# A nanobody against the pyocin knob domain of Phocaeicola vulgatus

A tryptophan on a beta strand is the landmark of this binding site, with polar residues beside it and loops on either side. The target is a pyocin knob domain-containing protein from Phocaeicola vulgatus, and the binder is a 119-residue nanobody. All structures and effects on binding here are a model's predictions, not measurements.

Target: MIQILLGELMKFFPIKGGINPGTDLNTIGGAGIYNLSGEYTNAPFSQSWGNLIVLSDGSKTQIVTEYTGSTFSIFIRGDNSRKWYKVNLTKDI

Starting binder: QVKLEESGGGLVQAGRSLRLSCAASEHFSSFLAMGWFRQAPGKERESVAVILIDNDETSYADSVKGRFTISRDNAKKTLYLQMNSLKPEDTAVYYCAANSKSNIFRPSWGQGTQVTVSS

Numbering runs sequentially along each chain, without an antibody scheme. The landmark is target Trp49. Every edit is to the binder, and each mutant is compared with the template, the best design so far.

## The binder loops around target Trp49

The first mutant, with threonine in place of Leu52 and glutamate in place of Pro107, is predicted to bind far less tightly than the template. In CDR2, Leu52 rests on target Asn20 and Pro21, while Pro107 in CDR3 lies against target Trp49 and Tyr67. The mutant cannot be placed reliably. A charge against those rings may be costly, but either edit could be responsible.

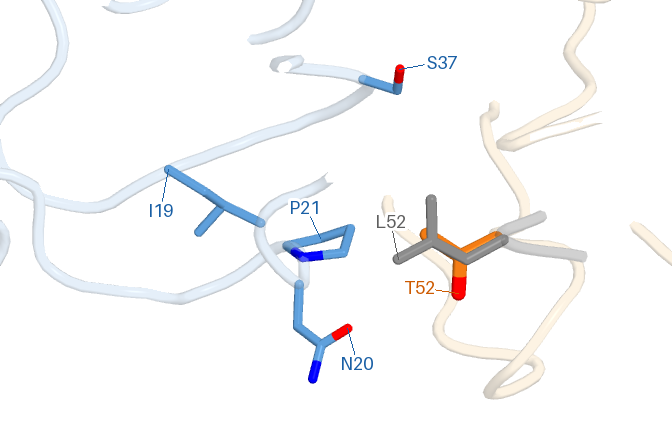
Threonine (orange) in place of binder Leu52 (gray), with target Ile19, Asn20, Pro21 and Ser37 in blue. Each close-up shows one of several predicted models, with close polar atoms joined by dashes; the discussion ignores those that don't recur across predictions.

Histidine in place of Leu32, with tryptophan in place of Gly35, severely compromises predicted affinity. In CDR1, Leu32 meets target Asn35 and Gly35 grazes target Trp49. No dependable complex emerges, perhaps because there is no room for an indole at position 35.

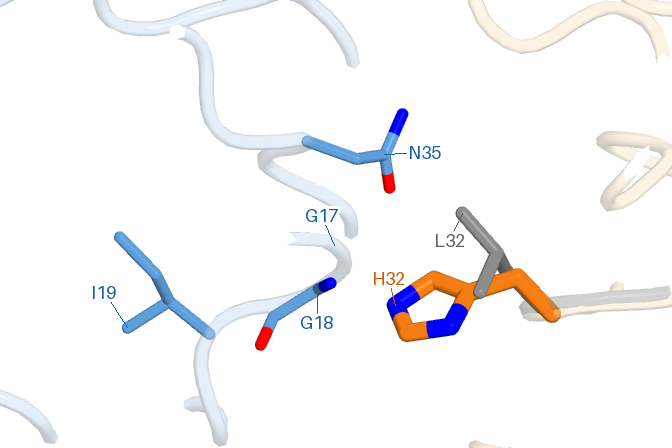
Histidine in place of binder Leu32, overlaid on the earlier pose, with target Gly17, Gly18, Ile19 and Asn35.

The computed effect of isoleucine in place of Ala98 and methionine in place of Phe105 is neutral. Residue 98 only brushes target Trp49 in either form. Methionine trades the ring's contact with target Ile33 for light touches on Ile33, Asn51 and Tyr67, which suggests some tolerance here. The template stays.

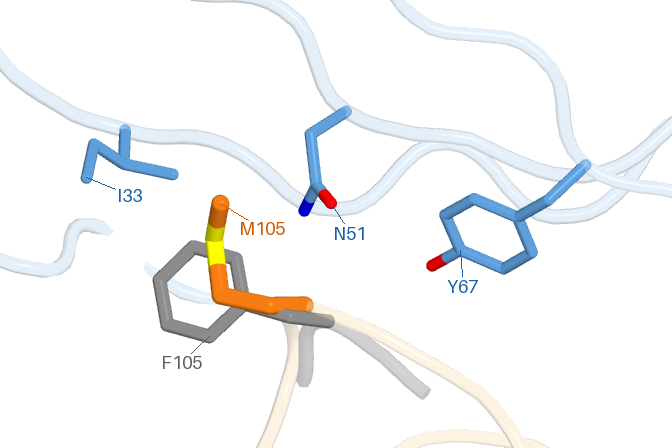
Methionine in place of binder Phe105, with target Ile33, Asn51 and Tyr67.

Introduced alone, alanine in place of Gly35 greatly impairs predicted binding. One added methyl near target Trp49 leaves the binding mode unresolved. Since tryptophan also fares badly here, the position probably needs glycine, for space or for backbone geometry.

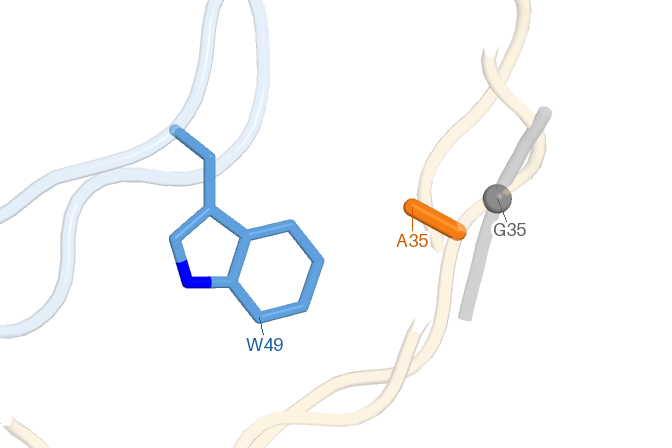
Alanine in place of binder Gly35, with target Trp49.

Versus the template, a mutant with leucine in place of both Ala98 and Ile104 is predicted to bind better. Residue 98 still only skims target Trp49. Ile104 touches target Ile15 and Asn35, and its backbone hydrogen-bonds to Asn35, Asn51 and Tyr67, whereas Leu104 merely grazes Asn51.

Elsewhere, binder Ser59 gains a hydrogen bond to target Gln47, binder Lys101 reaches target Ile15, and binder Phe105 moves from target Ile33 to Thr65. These mixed changes do not clearly explain the gain. Both leucines enter the template.

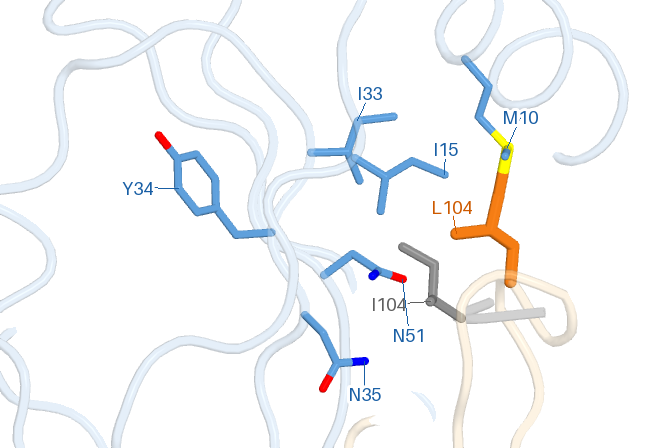
Leucine in place of binder Ile104, with target Met10, Ile15, Ile33, Tyr34, Asn35 and Asn51.

## The target loops at Pro21 and Glu39, and the adjoining strand

With isoleucine in place of Glu57, predicted affinity goes up. The glutamate touches target Asn20, while isoleucine covers Pro21 too, and binder Phe105 returns to target Ile33. A nonpolar side chain plausibly suits the proline ring better than a carboxylate does. This edit is carried forward.

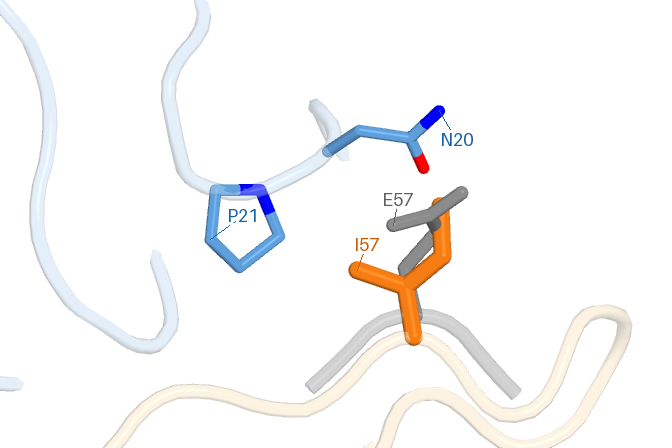
Isoleucine in place of binder Glu57, with target Asn20 and Pro21.

The mutant with valine in place of Leu32, tyrosine in place of Asn55 and aspartate in place of Ser59 is expected to bind much less tightly. In the template, Leu32 meets target Gly17 and Asn35, Asn55 hydrogen-bonds to target Asn20, and Ser59 bonds to target Gln47 and the Glu39 backbone. The mutant has no trustworthy pose. Disturbing these polar links is a possible cause.

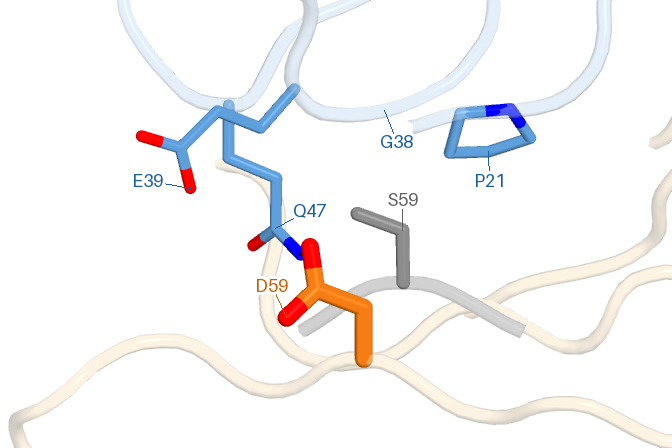
Aspartate in place of binder Ser59, with target Pro21, Gly38, Glu39 and Gln47.

Phenylalanine in place of Leu52, with leucine in place of Asn55, sharply reduces modelled affinity. Phe52 keeps target Pro21 but leaves Asn20, and Leu55 touches Asn20 without the former hydrogen bond. Binder Ser59 also loses its bond to the target Glu39 backbone. New contacts elsewhere apparently fail to compensate.

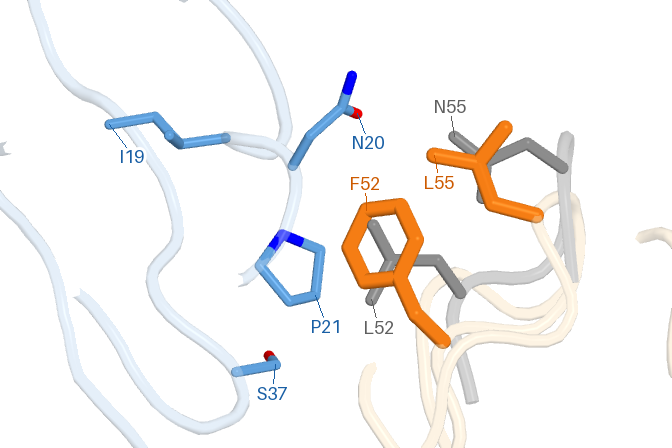
Phenylalanine in place of binder Leu52 and leucine in place of Asn55, with target Ile19, Asn20, Pro21 and Ser37.

The predicted effect of phenylalanine in place of Leu32 and arginine in place of Ser59 is strongly detrimental. Arginine might seem to complement target Glu39, yet no credible complex forms to replace the serine's hydrogen bonds. Both charges at position 59 fare poorly, hinting that fit matters more, though Leu32 also changes each time.

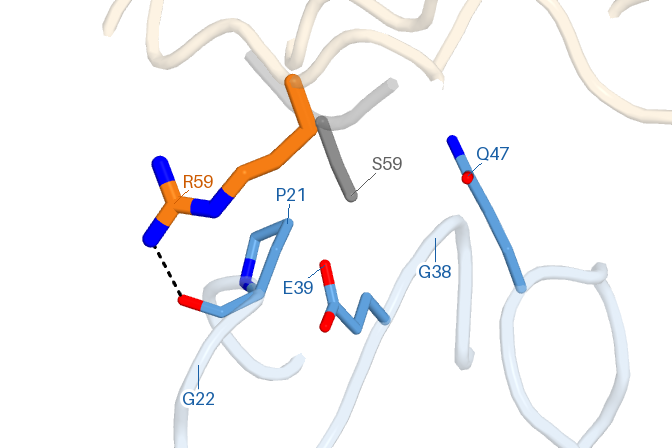
Arginine in place of binder Ser59, with target Pro21, Gly22, Gly38, Glu39 and Gln47.

Introduced together, asparagine in place of Ala33, aspartate in place of Thr58 and asparagine in place of Arg106 badly impair computed binding. Asn33 presses on target Trp49, which alanine only brushes. Residue 58 stays clear of the target, and residue 106 shifts a faint contact from target Tyr67 to Gln3. Binder Val50 loses Trp49 and binder Ser47 stops resting on target Gln47, so crowding from position 33 may be displacing its neighbours.

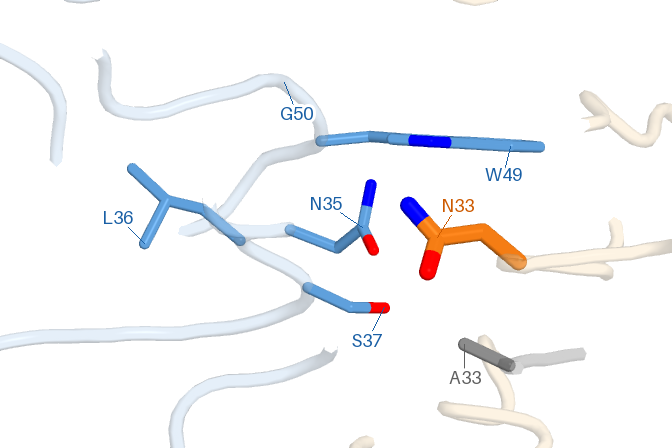
Asparagine in place of binder Ala33, with target Asn35, Leu36, Ser37, Trp49 and Gly50.

Versus the template, the mutant with isoleucine in place of Val50, glutamine in place of Leu52 and proline in place of Thr58 is predicted to bind better. Ile50 keeps valine's contacts with target Ser37 and Trp49 and adds Gly38 and Ser48. Gln52 still lies on target Pro21, and it hydrogen-bonds to Tyr40 and the backbones of Ile19 and Ser37. Its amide appears to satisfy polar groups that leucine cannot. Pro58 makes no lasting contact. All three edits are kept, with the credit unresolved.

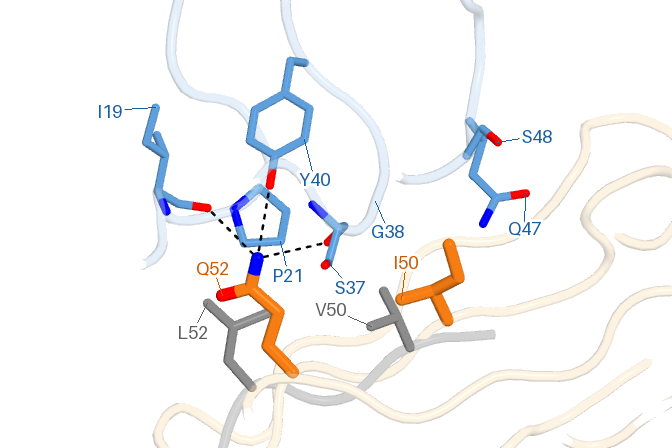
Glutamine in place of binder Leu52 and isoleucine in place of Val50, with target Ile19, Pro21, Ser37, Gly38, Tyr40, Gln47 and Ser48.

With serine in place of Ile50 and phenylalanine in place of Ser59, predicted affinity drops steeply. Ser50 bonds to the target Ser37 backbone but gives up Gly38 and Ser48. Phe59 spreads across target Pro21, Gly38, Glu39 and Gln47 without serine's bond to the Glu39 backbone. Framework residues Glu44 and Arg45 also lose hydrogen bonds to target Ser70, suggesting that the whole binder sits differently.

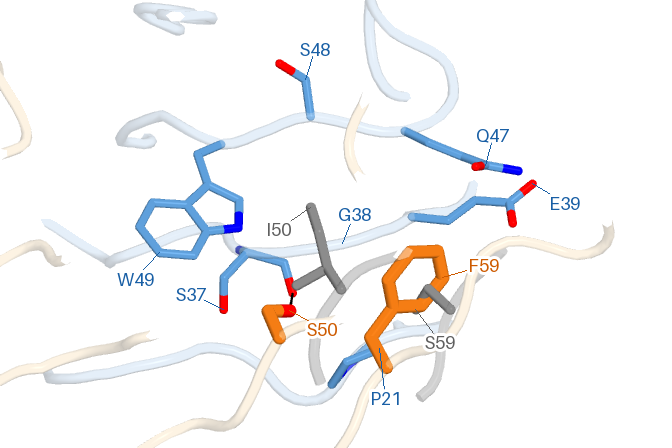
Phenylalanine in place of binder Ser59 and serine in place of Ile50, with target Pro21, Ser37, Gly38, Glu39, Gln47, Ser48 and Trp49.

## CDR3 along the target strands

The mutant with valine in place of Leu104 is predicted to bind about as tightly as the template. Leucine here touches target Ile15, with a backbone bond to Asn51. Valine loses Ile15 but bonds through its backbone to both Asn51 and Tyr67, perhaps an even trade. Leucine stays.

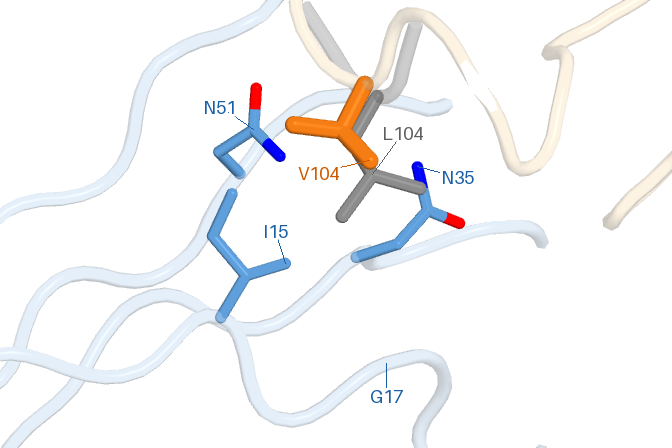
Valine in place of binder Leu104, with target Ile15, Gly17, Asn35 and Asn51.

Serine in place of Ala97, with methionine in place of Asn99, boosts predicted affinity. Ser97 keeps alanine's contact with target Trp49 and adds a hydrogen bond to it. Met99 lies against both Trp49 and target Tyr67, where asparagine reaches only the former, and its flexible, nonpolar chain probably suits these rings. Binder Ser47 also gains backbone-mediated bonds with target Gln47. The pair enters the template.

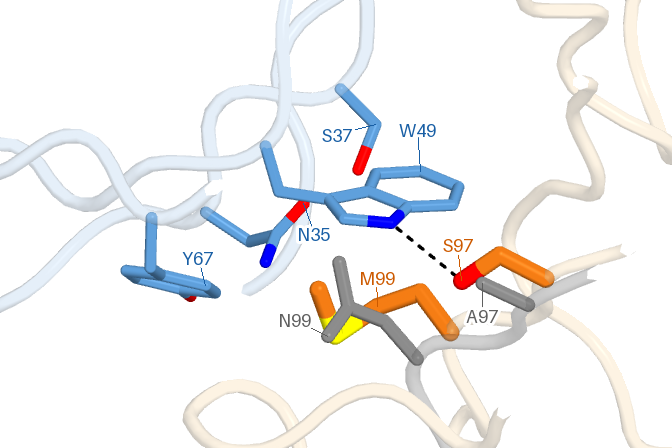
Methionine in place of binder Asn99 and serine in place of Ala97, with target Asn35, Ser37, Trp49 and Tyr67.

The modelled effect of tyrosine in place of Leu104 and valine in place of Pro107 is detrimental. In this template, Leu104 meets target Gly17 and Asn35, and its backbone bonds to Asn35, Asn51 and Tyr67. Tyrosine holds none of these contacts and may be too bulky. Val107 keeps target Trp49 but loses proline's contact with Tyr67.

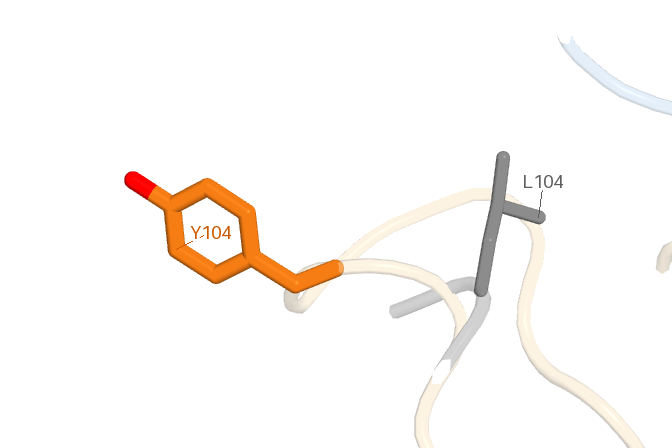
Tyrosine in place of binder Leu104, with the old binder overlaid on the new pose and no target residue near enough to draw.

Introduced together, isoleucine in place of Ala33 and threonine in place of Leu104 heavily impair predicted binding, leaving the pose uncertain. Ala33 now sits directly against target Trp49, so a larger residue may crowd it, as suspected for asparagine. Threonine resembles the tolerated valine in shape, although its hydroxyl could also contribute.

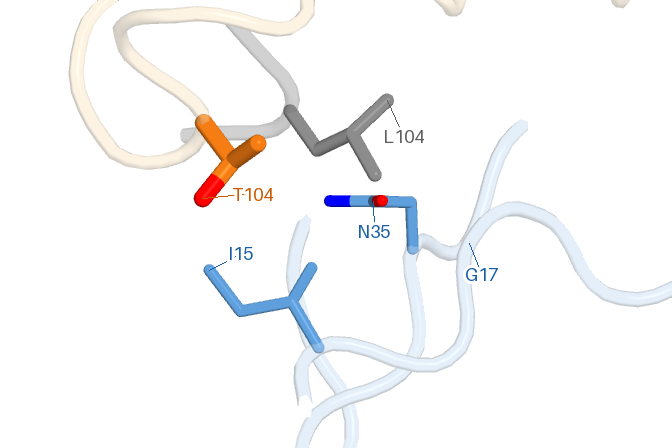
Threonine in place of binder Leu104, with target Ile15, Gly17 and Asn35.

Versus the template, isoleucine in place of Leu104 with threonine in place of Pro107 is expected to bind worse. Ile104 touches target Ile15, Ile33 and Asn35 but lacks the backbone hydrogen bonds, and Thr107 keeps target Trp49 while losing Tyr67. Isoleucine makes those bonds in the starting binder, so the missing proline may be letting the loop shift.

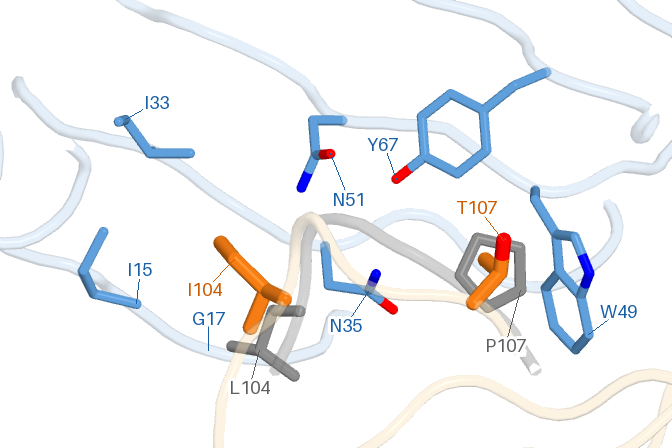
Isoleucine in place of binder Leu104 and threonine in place of Pro107, with target Ile15, Gly17, Ile33, Asn35, Trp49, Asn51 and Tyr67.

## The whole interface

The best design carries Ile50, Gln52, Ile57, Pro58, Ser97, Leu98, Met99 and Leu104. It is predicted to bind far better than the starting binder, with a confidently modelled interface.

Final binder: QVKLEESGGGLVQAGRSLRLSCAASEHFSSFLAMGWFRQAPGKERESVAIIQIDNDIPSYADSVKGRFTISRDNAKKTLYLQMNSLKPEDTAVYYCSLMSKSNLFRPSWGQGTQVTVSS

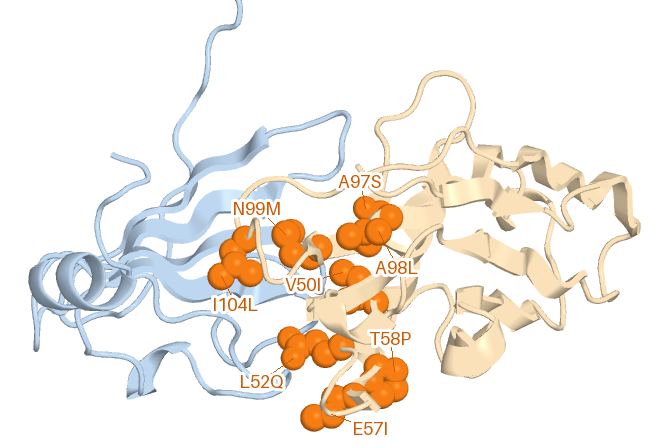
The final complex, with the target pale blue, the binder pale orange and side chains that differ from the start as orange spheres.

The predictions favor enclosing target Trp49 with the nonpolar binder residues Phe37, Ile50, Met99, Pro107 and Trp109, plus a small hydrogen-bonding partner in Ser97. Nearby, binder Gly35 and probably Ala33 should stay small. Binder position 104 suits leucine or valine, with its backbone available to target Asn35, Asn51 and Tyr67.

At the target loops, they favor nonpolar binder Ile57 over target Pro21, and binder Gln52, Asn55 and Ser59 as partners for the surrounding polar groups. Framework contacts complete the interface: binder Ser47 with target Gln47, binder Glu44 and Arg45 with target Ser70, and a salt bridge from binder Lys65 to target Glu39.

The predictions argue against enlarging binder positions 33, 35 or 59, putting tyrosine at 104, or replacing Leu32, Asn55 or Pro107. Of these cautions, only the one for Gly35 rests on an isolated edit.